User: Which surface does this 67-residue minibinder cover on its target, a CULT domain-containing protein from Oceanospirillales?

Target: MLLASKQHAFEWINRFLDGVEDAIKTPVKDWEEASVQAKKPLVCRYCLSPIPTEAAAISMAGQHYHSQCNPHGYFFHFGCFSDAPGCRIIGDPATTDSWFNGYAWQIANCGHCQVHLGWYFSGQSPTFFGLLHNRLMHTP

Starting binder: QEEEFTSEELKEAFEFLYDQFEDLFENNSDDEESRELAIKLIRMMQVVMEFMPEEDKEEIEYLFYHP

Advisor: The site spans helices near the start of the target chain and a set of strands and loops rich in aromatic residues. All structures and effects here come from computation, with no experimental measurement. Each mutant is built on the best binder so far, the parent, and compared with it.

User: What happens on changing phenylalanine 64 to methionine and proline 67 to glutamine?

Advisor: The pair is expected to hurt and is dropped. Neither the starting binder nor this mutant is placed reliably on the target, so contacts cannot explain why.

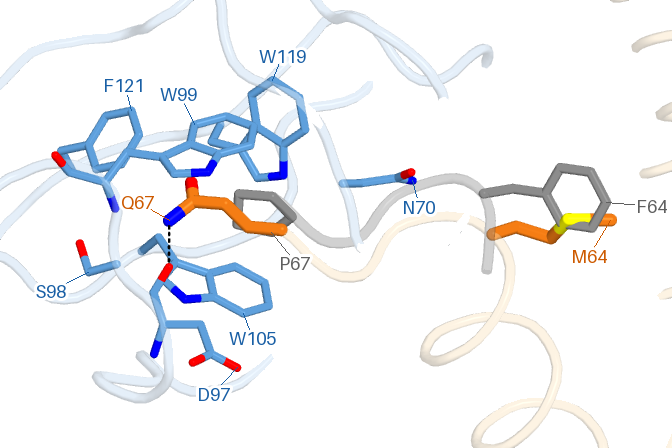
Phenylalanine 64 to methionine and proline 67 to glutamine, old side chains gray and new orange, with target Trp99, Trp105 and Trp119 in blue. These views use one predicted model apiece and draw its polar contacts as dashes; only those that persist from model to model count as bonds in the text.

User: And tyrosine 62 to phenylalanine?

Advisor: Little difference is expected, so the parent stays. In the binder's third helix, the new ring rests against target His72 and its backbone hydrogen-bonds to that residue, without an overall benefit.

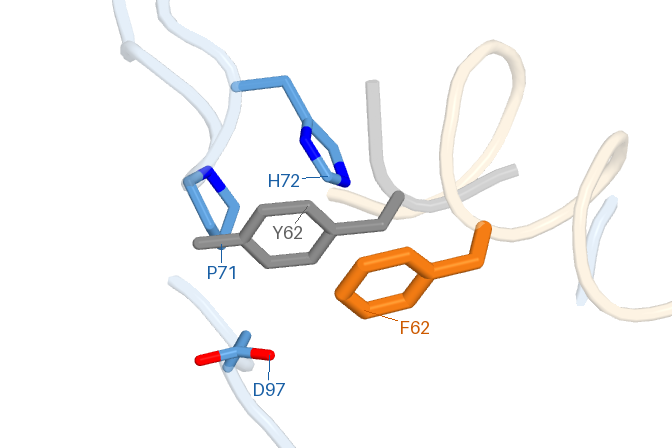
Tyrosine 62 to phenylalanine, with target Pro71, His72 and Asp97.

User: What about phenylalanine 64 to tyrosine?

Advisor: This is expected to help, and it becomes the parent. The binder now has a defined placement, with this third-helix ring against target Tyr74. The added hydroxyl may suit a partly exposed position, though it shows no hydrogen bond to the target.

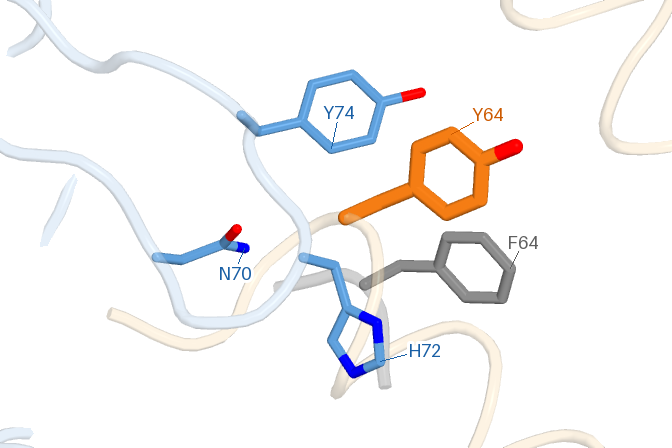
Phenylalanine 64 to tyrosine, with target Asn70, His72 and Tyr74.

User: Glutamate 9 to alanine, with phenylalanine 25 to isoleucine?

Advisor: These are expected to hurt badly and are discarded. In the binder's first helix, Glu9 has no stable target partner, while Phe25 lies against target Arg45 and Tyr46. The mutant has no reliable placement, and either change could be responsible.

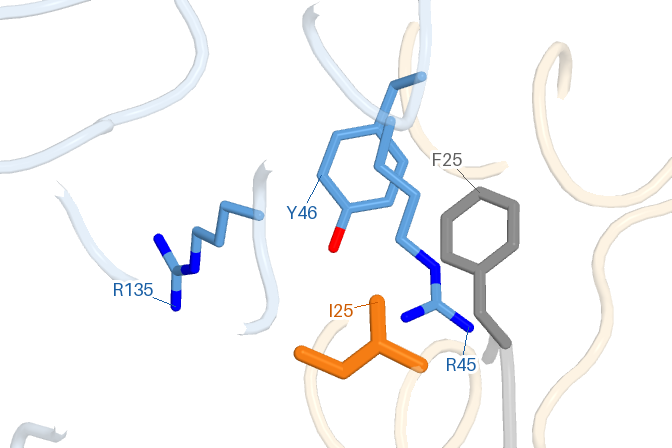
Phenylalanine 25 to isoleucine, with target Arg45, Tyr46 and Arg135.

User: Leucine 17 to glutamate, phenylalanine 21 to alanine and glutamate 50 to isoleucine?

Advisor: The parent stays, as this set is expected to hurt. Of the three, only binder Phe21 consistently meets the target, at Tyr46 and Val115. Removing its ring plausibly explains the now uncertain placement, but that change is not isolated.

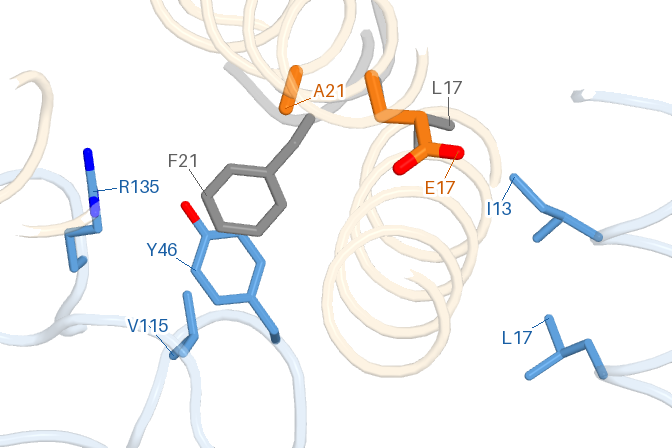
Leucine 17 to glutamate and phenylalanine 21 to alanine, with target Tyr46 and Val115.

User: Phenylalanine 25 to proline, lysine 40 to arginine and phenylalanine 51 to histidine?

Advisor: The predicted effect is neutral, and none is kept. The binder shifts, its Pro25 only grazes target Arg45, and its Tyr18 loses a hydrogen bond to target Arg135. Previously idle positions may compensate: Arg40 forms salt bridges with target Asp18 and Glu21, and His51 meets target Trp12.

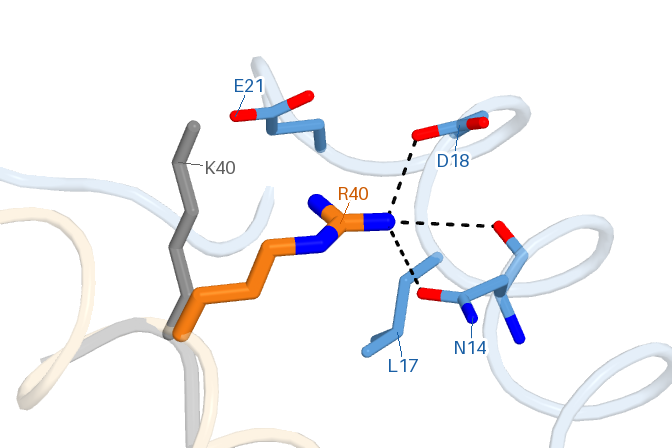
Lysine 40 to arginine, with target Asp18 and Glu21 and the old binder overlaid on the new pose.

User: How does phenylalanine 5 to methionine fare?

Advisor: It is expected to help and is carried forward. Both side chains reach from the binder's opening loop to target Ala9. Flexible methionine may fit there more easily, but the contacts reveal no difference.

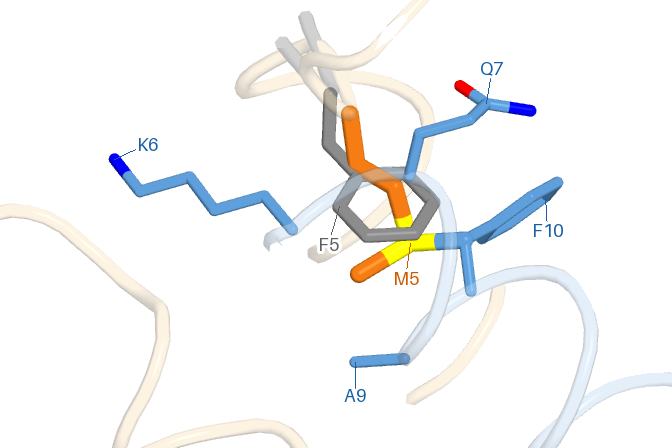
Phenylalanine 5 to methionine, with target Lys6, Ala9 and Phe10.

User: Glutamine 1 to serine, plus leucine 63 to isoleucine?

Advisor: Together they are expected to help, making a new parent. Binder position 1 has no lasting contact either way. Isoleucine keeps leucine's backbone hydrogen bond to target Asn70 and its contact with His72, and also reaches Tyr74. Its earlier branching may suit that aromatic patch, though serine could contribute.

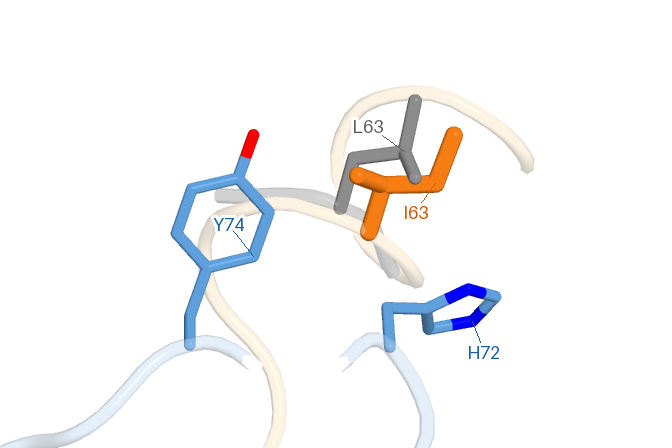
Leucine 63 to isoleucine, with target His72 and Tyr74.

User: Arginine 35 to tryptophan and isoleucine 63 to serine?

Advisor: This mutant is expected to hurt greatly and is set aside. In the parent, second-helix Arg35 lies along target Tyr46 and Leu48, and Ile63 covers target His72 and Tyr74. Adding bulk at one patch while removing nonpolar surface at the other may be why the placement becomes unreliable.

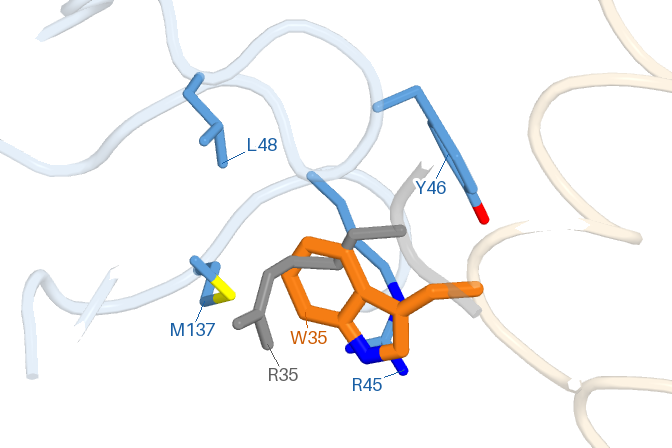
Arginine 35 to tryptophan, with target Tyr46 and Leu48.

User: Phenylalanine 21 to tyrosine, phenylalanine 25 to alanine and isoleucine 42 to methionine?

Advisor: They are expected to hurt severely, so the parent stands. Binder Tyr21 gains hydrogen bonds to target Tyr46 and Arg135 but leaves Val115. The binder shifts, and its positions 25, 35 and 42 all lose contact with target Tyr46. The new bonds apparently cannot replace that packing.

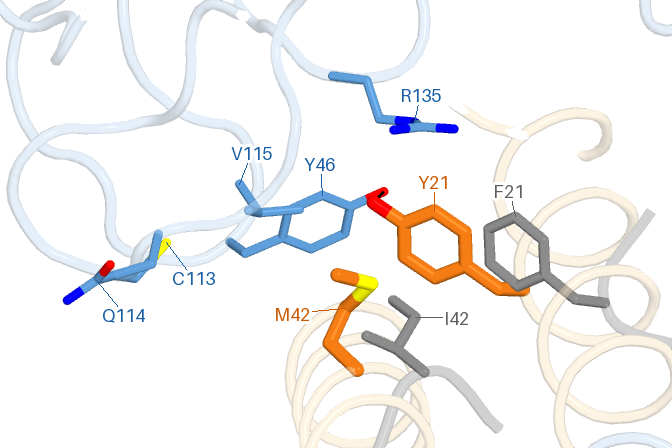
Phenylalanine 21 to tyrosine and isoleucine 42 to methionine, with target Tyr46, Val115 and Arg135.

User: Isoleucine 39 to leucine, tyrosine 65 to methionine and histidine 66 to glycine?

Advisor: The trio is expected to help, and all are kept. Leucine trades target Ile24 for Cys47 while holding Tyr46 and Cys113. Methionine preserves tyrosine's contacts with target Ile107, His116 and Trp119. Glycine gives up target Trp105, which binder Tyr62 now reaches, and binder Gln46 gains a hydrogen bond to the backbone of target Cys113. No single change can take the credit.

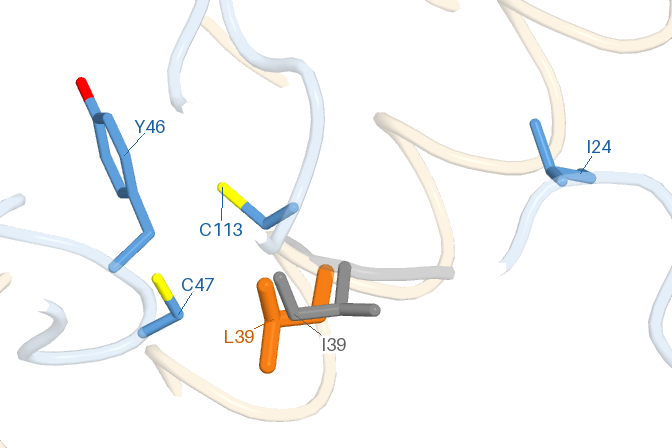
Isoleucine 39 to leucine, with target Tyr46, Cys47 and Cys113.

User: Phenylalanine 25 to threonine, with asparagine 27 to glutamine?

Advisor: Expected to help, this pair joins the parent. The binder shifts, and where the ring leaned on target Arg45 and Tyr46, threonine hydrogen-bonds to both, using its backbone for Arg45, and touches Asn134. A small polar residue may suit these loops. Binder position 27 has no stable contact before or after, though an indirect effect is possible.

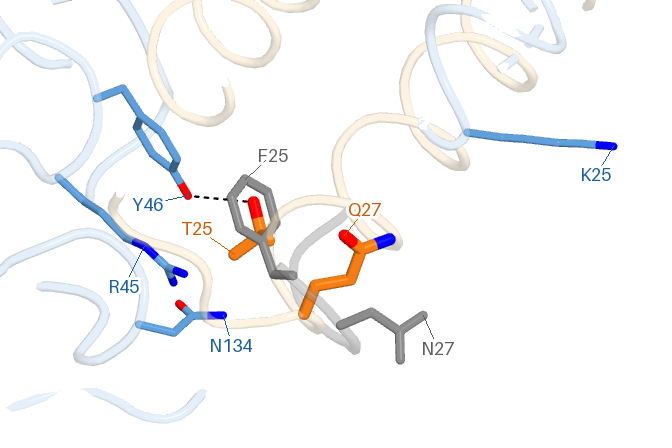
Phenylalanine 25 to threonine and asparagine 27 to glutamine, with target Arg45, Tyr46 and Asn134.

User: What does lysine 40 to arginine do alone?

Advisor: It is expected neither to help nor to hurt, and is left out. Unlike lysine, arginine forms a salt bridge with target Glu21, but exposed charge pairs often gain little over contact with water.

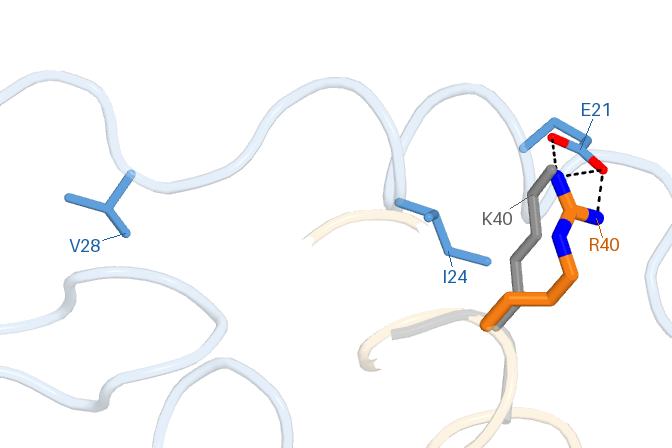
Lysine 40 to arginine, with target Glu21, Ile24 and Val28.

User: Glutamine 20 to serine, tyrosine 62 to arginine and methionine 65 to serine?

Advisor: The prediction is roughly level, leaving the parent in place. Binder position 20 lets go of target Ile24, and position 62 loses its hydrogen bond to target Asp97. Ser65 still touches target Ile107 and His116 and keeps the backbone bond to Trp119. A new hydrogen bond from binder Asn28 to target Arg45 may offset the losses.

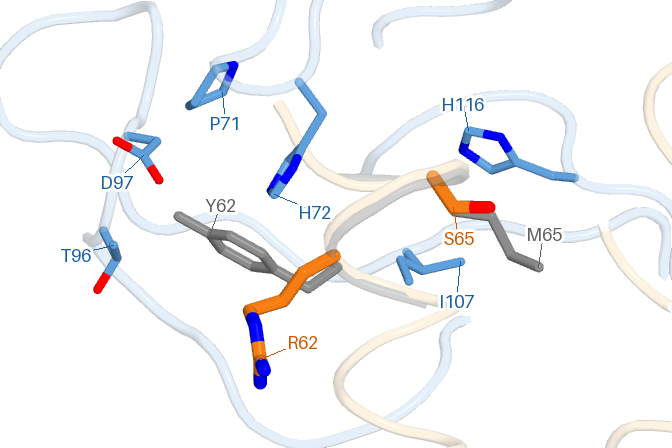
Tyrosine 62 to arginine and methionine 65 to serine, with target His72, Asp97 and Ile107.

User: Threonine 25 to aspartate, valine 48 to aspartate and proline 67 to leucine?

Advisor: This combination is expected to hurt a great deal and is dropped. Binder Asp25 gains salt bridges with target Arg45 and Arg135, and Leu67 adds target Ser98 and Phe121 to proline's tryptophan contacts. However, position 48 loses target Ile13, and binder Gln46 loses its bond to target Cys113. A charge facing nonpolar surface is one plausible cause.

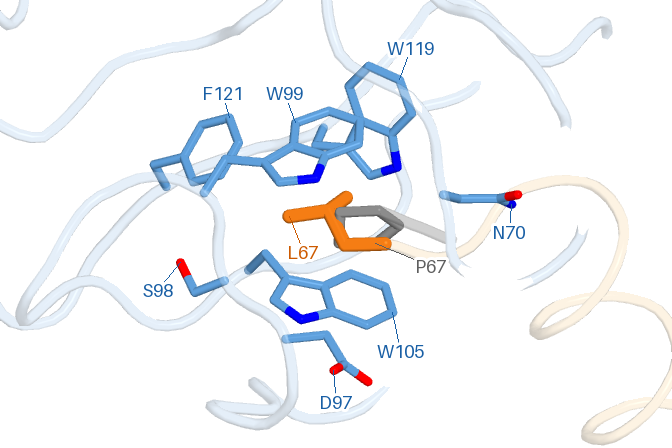
Proline 67 to leucine, with target Trp99, Trp105, Trp119 and Phe121.

User: Lysine 40 to arginine, arginine 43 to leucine and tyrosine 62 to leucine?

Advisor: No real effect is expected, so none is adopted. Binder Arg40 bonds to target Asn14 and Glu21. Leu43 settles on target Val20, Glu21 and Ile24, whereas arginine only brushed Met1. Leu62 exchanges target His72 and Asp97 for Trp105. Gains and losses may cancel.

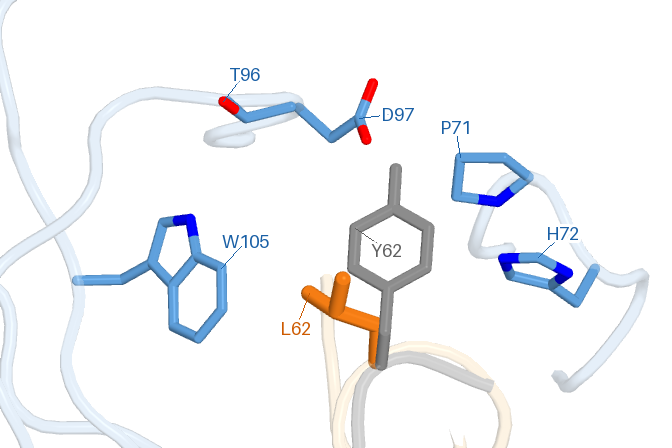
Tyrosine 62 to leucine, with target His72, Asp97 and Trp105.

User: Glutamate 2 to leucine alongside lysine 40 to arginine?

Advisor: The mutant is predicted to roughly match the parent, which stays. Leucine reaches target Phe16 and Val20 from a previously unengaged loop position, while arginine finds no lasting partner. Binder Thr25 loses its hydrogen bond to target Tyr46, perhaps offsetting the gain.

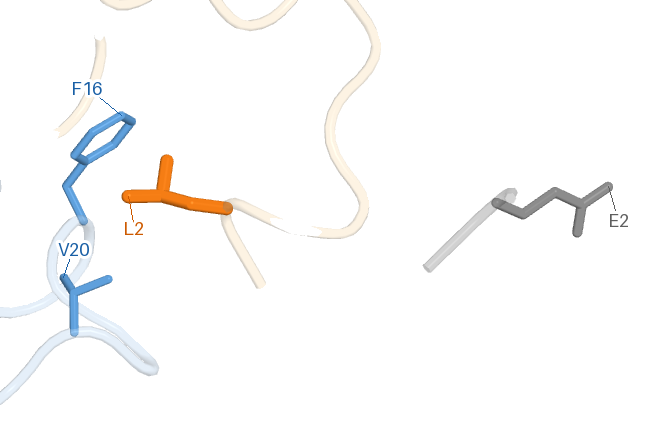
Glutamate 2 to leucine, with target Phe16 and Val20 and the old binder overlaid on the new pose.

User: And leucine 41 to phenylalanine?

Advisor: It is expected to make little difference and is not kept. Leucine only skims target Phe16 and Ile24, and the ring makes no consistent contact, suggesting this second-helix position is peripheral.

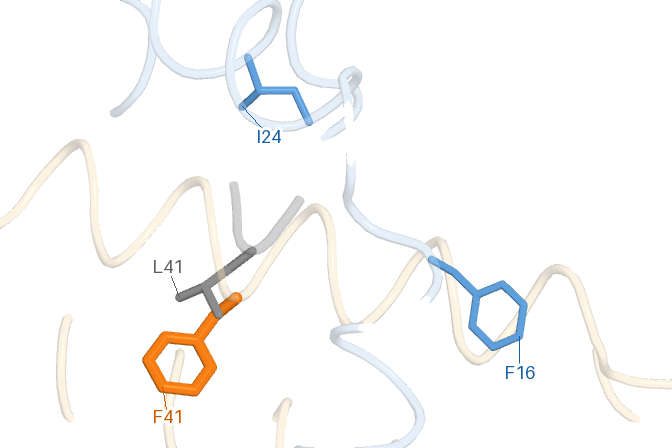
Leucine 41 to phenylalanine, with target Phe16 and Ile24.

User: Which design comes out best, and what does this target want?

Advisor: The current parent is predicted to be far better than the start. It carries Ser1, Met5, Thr25, Gln27, Leu39, Ile63, Tyr64, Met65 and Gly66.

Final binder: SEEEMTSEELKEAFEFLYDQFEDLTEQNSDDEESRELALKLIRMMQVVMEFMPEEDKEEIEYIYMGP

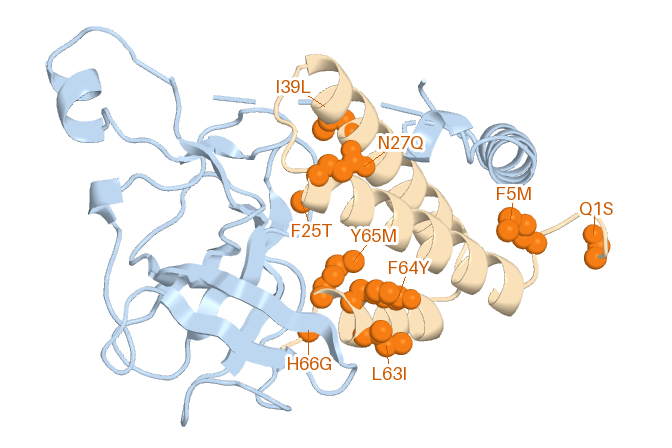
The final complex, target pale blue and binder pale orange, with side chains that differ from the start as orange spheres.

The predictions favor nonpolar packing around target Tyr46, Cys113 and Val115, supplied by binder Phe21, Leu39 and Ile42 and flanked by Arg35. At that patch's edge they favor polar partners: binder Thr25 for target Arg45 and Tyr46, and binder Gln46 for the backbone of target Cys113.

Near the binder's tail they favor branched Ile63 against target His72, and tyrosine at 64 against target Tyr74. The binder backbone at 63, 65 and 66 hydrogen-bonds to target Asn70, His116 and Trp119, while binder Pro67 sits among target Trp99, Trp105 and Trp119. Nonpolar binder Met5, Met44, Val48 and Phe51 cover the target's early helical stretch. Binder positions 40, 41, 62 and 65 appear tolerant.

The predictions disfavor mutants that strip packing from target Tyr46, put a charge at binder position 48, or combine a bulky residue at 35 with a small one at 63, although each warning comes from grouped changes. Extra salt bridges alone bring no predicted advantage.